# Designing a nanobody against adenylyl-sulfate kinase

The target, adenylyl-sulfate kinase from Legionellaceae: MLIIFGGLPGTGKTTIAKQLAQTIQAVYLRIDTIEQVLQHSKLISADCLGPEGYLIAYELAKDNLALGLKVVADSVNPIDITRNDWLTVAQHVGVPSLAIEVICSNQTEHRRRVEERTADIEHHVLPTWQEVMDKDYQPWDNVDLQLDTAVLSVEENVKKIIDLLPY

The starting nanobody: EVQLVESGGGLVQPGGSLTLSCAASGSTSRIYIMAWYRQAPGKKRELVAGIYFDGRAVYADSVKGRFTISRDNAKNSVYLQMNSLRAEDTAVYYCAVVTSGVGELAHWGQGTLVTVSS

The target site combines acidic residues (Asp32, Glu35, Asp80, Asp85) with nonpolar surfaces around Pro51, Tyr54 and Ile81. Numbering is sequential along each chain, not by an antibody scheme. All structures and binding outcomes here are computed rather than measured. Each trial modifies the baseline, the best design so far.

## Trial 1

Introducing p.Val102Arg/p.Glu104Phe gives no real shift in predicted binding. In CDR3, Arg102 trades packing against target Pro127 for a salt bridge to Glu131. Phe104 removes a negative charge near target Asp32 but loses a hydrogen bond to the Val76 backbone. Gains and losses may cancel, and the baseline stays.

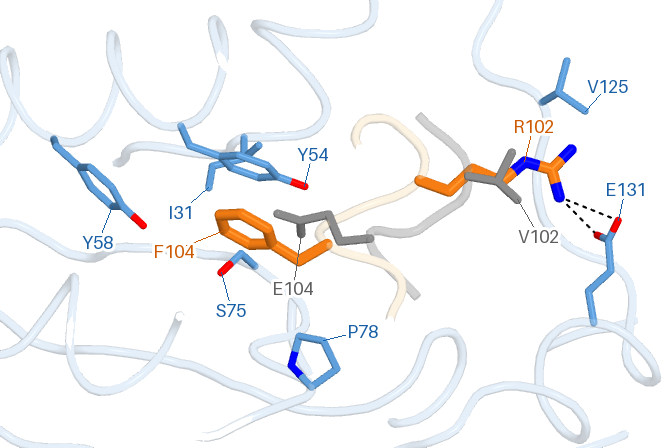
Swaps p.Val102Arg/p.Glu104Phe, with old side chains gray, new ones orange, and target residues including Tyr54 and Glu131 blue. Here and below, any dashes link polar atoms that lie close in one sampled model; some don't hold up in repeat predictions, and the text doesn't count them.

## Trial 2

For p.Ser100Arg/p.Ala106Val, predicted binding is weaker than the baseline's. Arg100 still touches target Leu49 but lacks serine's hydrogen bonds to Glu35 and the Gly50 backbone. Val106 reaches target Ile79 but gives up a backbone hydrogen bond with Asp136. These polar losses may explain the decline.

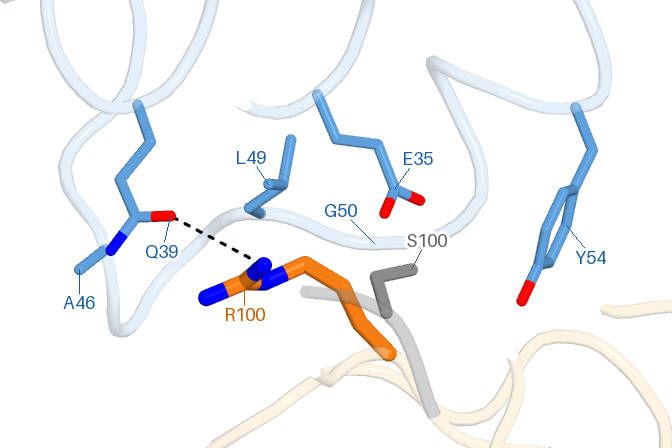
Swap p.Ser100Arg near target Glu35, Leu49 and Gly50.

## Trial 3

The effect of p.Thr28Ser/p.Glu104Gln is to strengthen modelled binding. Binder residue 28 only grazes target Asp47 either way. Glu104 places a like charge beside target Asp32, whereas neutral Gln104 hydrogen-bonds to Asp32 and Glu35, making it the likelier contributor. Both swaps enter the baseline.

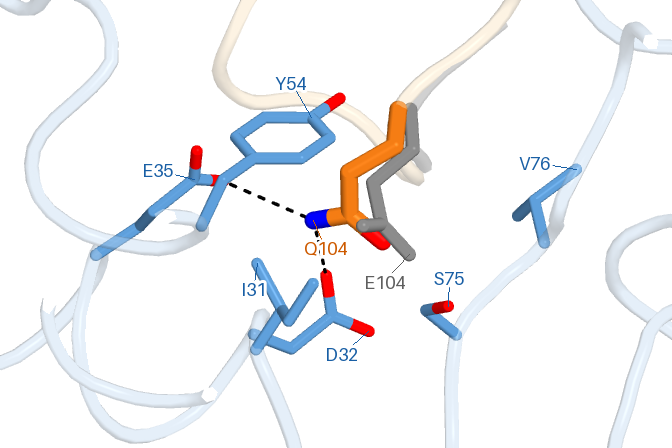
Swap p.Glu104Gln near target Asp32 and Glu35.

## Trial 4

The pair p.Gly103Ser/p.Gln104Asn yields a binder expected to grip about as firmly as the baseline. Binder residue 103 makes little contact in either form. The shorter Asn104 loses target Ile31 and Asp32 but hydrogen-bonds to Glu35 and Tyr54, suggesting that either amide suits this pocket. Neither swap is kept.

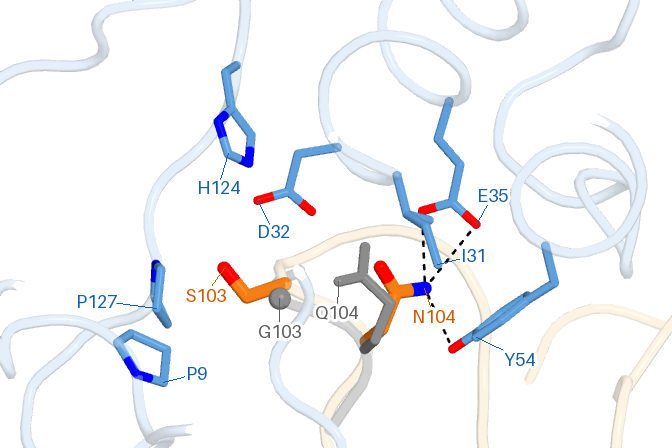
Swaps p.Gly103Ser/p.Gln104Asn near target Asp32, Glu35 and Tyr54.

## Trial 5

Introducing p.Tyr32Asp/p.Gln104Glu brings a large decline in predicted binding. In the baseline, CDR1's Tyr32 rests against target Pro51, Tyr54 and Leu55. The variant cannot be placed reliably, but removing this ring while adding negative charges at an acidic site is a plausible cause.

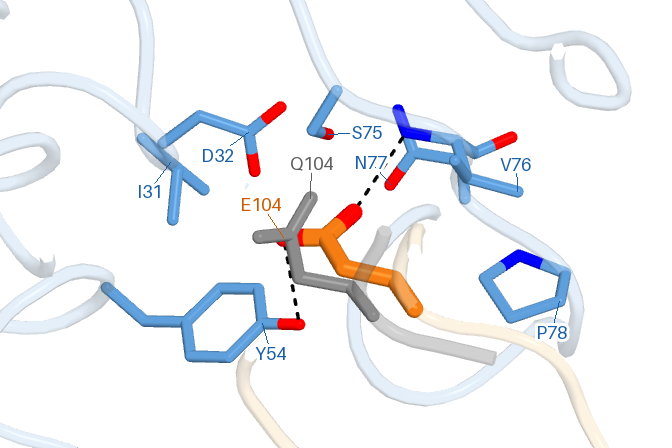
Swap p.Gln104Glu near target Asp32, Tyr54 and Val76.

## Trial 6

For p.Arg30Tyr/p.Tyr32Ile, computed binding falls far below the baseline's, and the new contacts are uncertain. The binder gives up Arg30, which forms a salt bridge with target Glu52 and hydrogen-bonds to the Cys48 backbone, along with its own Tyr32 ring. Either loss could matter.

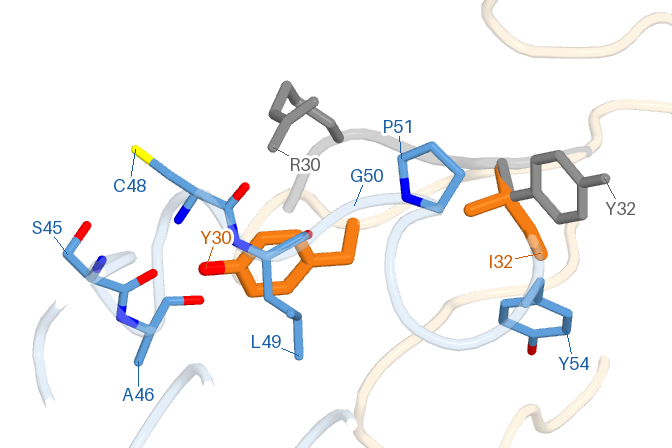
Swaps p.Arg30Tyr/p.Tyr32Ile, overlaid on the earlier design's pose, near target Cys48, Pro51 and Tyr54.

## Trial 7

The effect of p.Gly50Glu/p.Tyr52Phe is to reduce predicted binding sharply, leaving no dependable pose. In CDR2, Phe52 lacks the hydroxyl with which tyrosine can bond to target Asp85. Binder Gly50 lies just beside target Ile81, where a bulkier, charged glutamate may fit poorly.

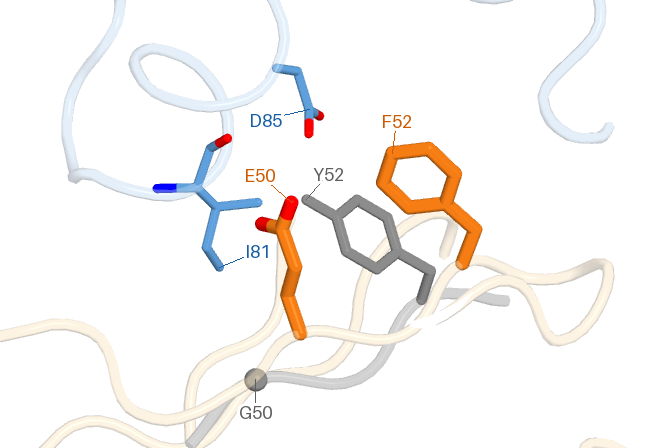
Swaps p.Gly50Glu/p.Tyr52Phe near target Ile81 and Asp85.

## Trial 8

With p.Ser28Gly/p.Tyr32Phe, the binder is expected to hold about as firmly as the baseline. Gly28 remains peripheral, and Phe32 preserves the packing against target Pro51, Tyr54 and Leu55. The hydroxyl of binder Tyr32 therefore seems dispensable. The baseline is unchanged.

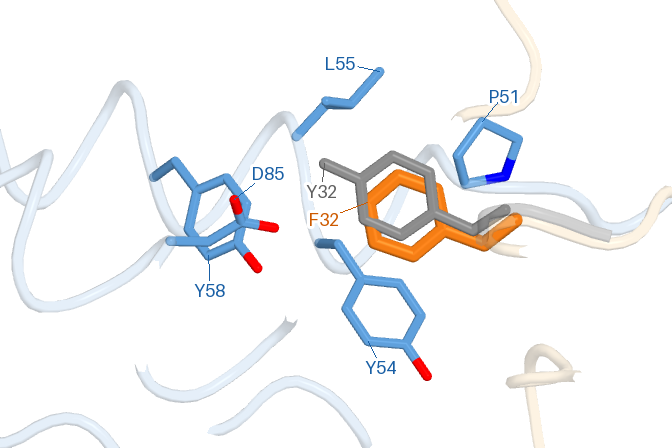
Swap p.Tyr32Phe near target Pro51, Tyr54 and Leu55.

## Trial 9

Introducing p.Arg30Met/p.Gln104Glu lowers predicted binding. Met30 merely brushes the target, losing arginine's links to Glu52 and Cys48. Glu104 hydrogen-bonds to target Tyr54 and Val76 in place of Asp32 and Glu35. Both swaps make the binder more negative, which probably suits this surface poorly.

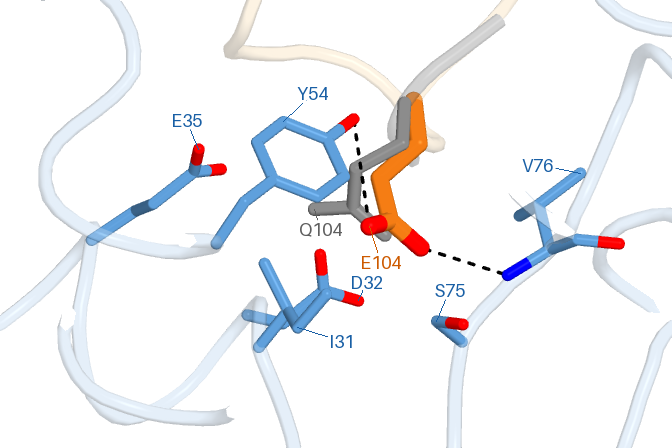
Swap p.Gln104Glu near target Asp32, Glu35 and Tyr54.

## Trial 10

For p.Ile33Arg/p.Val102Arg, modelled binding is far weaker than the baseline's, with no trustworthy placement. Binder Ile33 and Val102 ordinarily contact target Ile81 and Pro127, respectively. Since Arg102 is tolerated in trial 1, suspicion falls on putting a long, charged side chain against nonpolar Ile81.

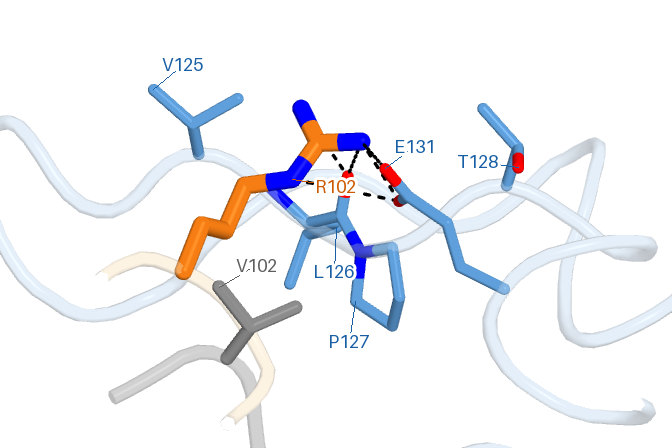
Swap p.Val102Arg near target Pro127 and Glu131.

## Trial 11

The effect of p.Arg30Trp/p.Gly101Asn is to weaken computed binding greatly. Tryptophan cannot reproduce arginine's salt bridge, and replacing binder Gly101 may disturb its backbone hydrogen bond to target Glu35. Without a reliable pose, both explanations remain tentative.

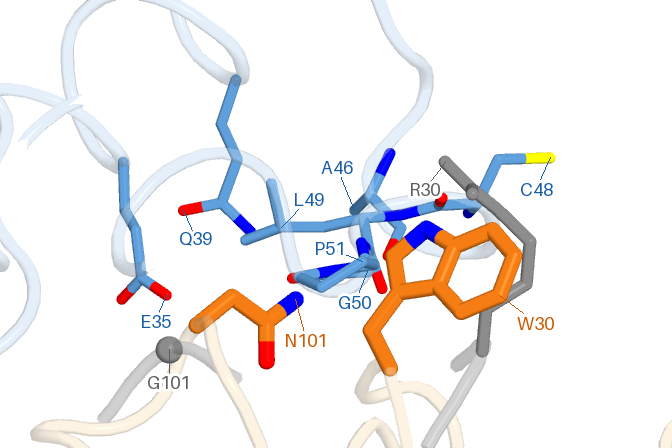
Swaps p.Arg30Trp/p.Gly101Asn, overlaid on the earlier design's pose, near target Glu35 and Cys48.

## Trial 12

The pair p.Tyr52His/p.Ala57Pro yields a binder predicted to grip more firmly than the baseline. His52 loses contact with target Ile81 but keeps the hydrogen bond to Asp85, which gains a salt bridge from binder Arg56. Pro57 makes no persistent target contact, though it may stiffen CDR2. Both swaps are carried forward.

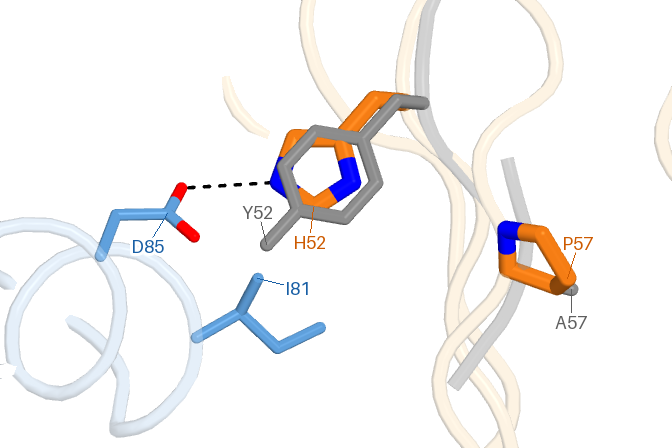
Swaps p.Tyr52His/p.Ala57Pro near target Ile81 and Asp85.

## Trial 13

Introducing p.Ser28Thr/p.Ser100Gly leaves predicted binding about the same. Thr28 stays marginal, while Gly100 surrenders serine's packing against target Leu49 and Gly50 and its hydrogen bond to the latter. These contacts apparently contribute little here. The baseline stands.

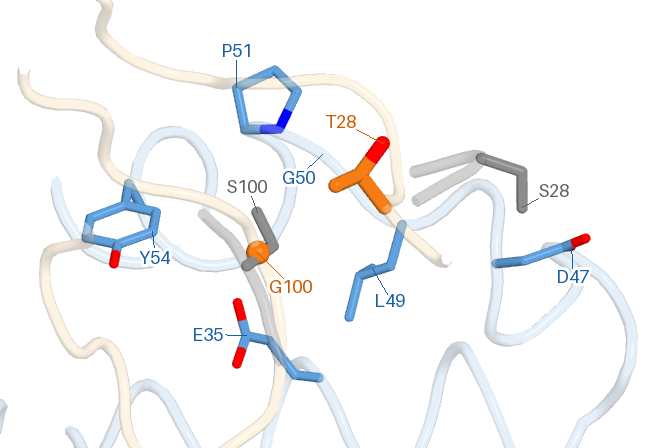
Swaps p.Ser28Thr/p.Ser100Gly near target Asp47, Leu49 and Gly50.

## Trial 14

For p.Tyr32Arg/p.Ser100Phe, modelled binding is stronger than the baseline's. Arg32 leaves target Pro51, hydrogen-bonds to Tyr54 and Tyr58, and forms a salt bridge with Asp85. Phe100 spreads across target Leu49, Gly50, Pro51 and Tyr54, perhaps taking over the departed tyrosine's packing role. Although binder Arg30 loses its salt bridge to target Glu52, both swaps join the baseline.

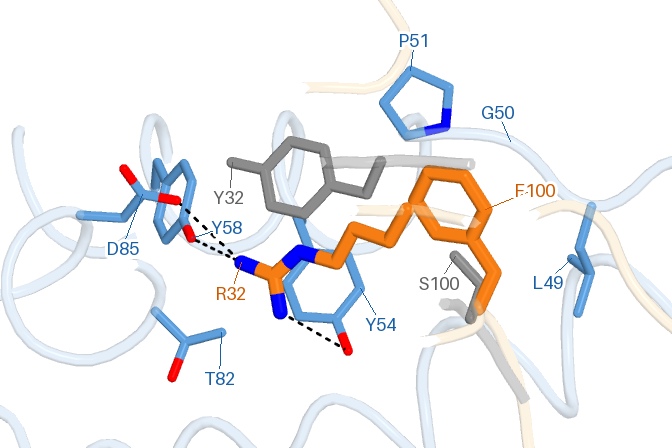
Swaps p.Tyr32Arg/p.Ser100Phe near target Pro51, Tyr54, Tyr58 and Asp85.

## Trial 15

The effect of p.Ile33Asn/p.Gln104Leu is to cut predicted binding severely, and no pose can be trusted. Each swap plausibly mismatches its surroundings. Polar Asn33 replaces a hydrophobic partner of target Ile81, while leucine cannot make glutamine's hydrogen bonds to target Asp32 and the Val76 backbone.

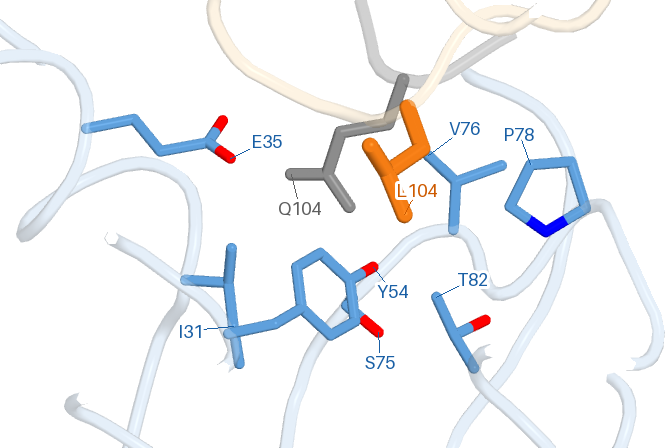
Swap p.Gln104Leu near target Ile31, Glu35 and Val76.

## The resulting design

The best design comes from trial 14 and is predicted to bind far better than the starting nanobody. It carries p.Thr28Ser/p.Tyr32Arg/p.Tyr52His/p.Ala57Pro/p.Ser100Phe/p.Glu104Gln.

Its sequence: EVQLVESGGGLVQPGGSLTLSCAASGSSSRIRIMAWYRQAPGKKRELVAGIHFDGRPVYADSVKGRFTISRDNAKNSVYLQMNSLRAEDTAVYYCAVVTFGVGQLAHWGQGTLVTVSS

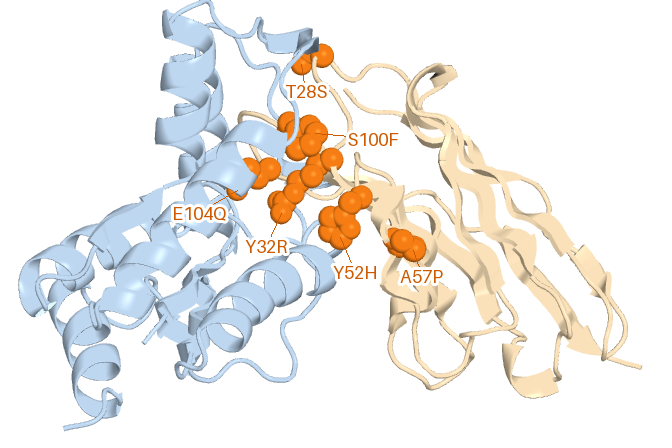
The whole complex, with the target pale blue, the binder pale orange, and side chains that differ from the start as orange spheres.

## What this target wants

The predictions favor positive charges and hydrogen-bond donors facing the target's acids: binder Arg32, His52 and Arg56 around target Asp85, and a neutral amide at binder position 104 near target Asp32 and Glu35. They also favor covering nonpolar surfaces, with binder Ile33 on target Ile81 and an aromatic ring, here Phe100, over target Pro51 and Tyr54. Binder Arg30 appears worth keeping, and framework residues Tyr37, Lys44, Leu47 and Trp108 extend the interface. Binder position 28 tolerates various small residues.

The predictions disfavor variants that add acids at binder positions 32, 50 or 104, make position 33 polar or charged, or replace Arg30. Because the swaps come in pairs, each single-position preference remains an inference.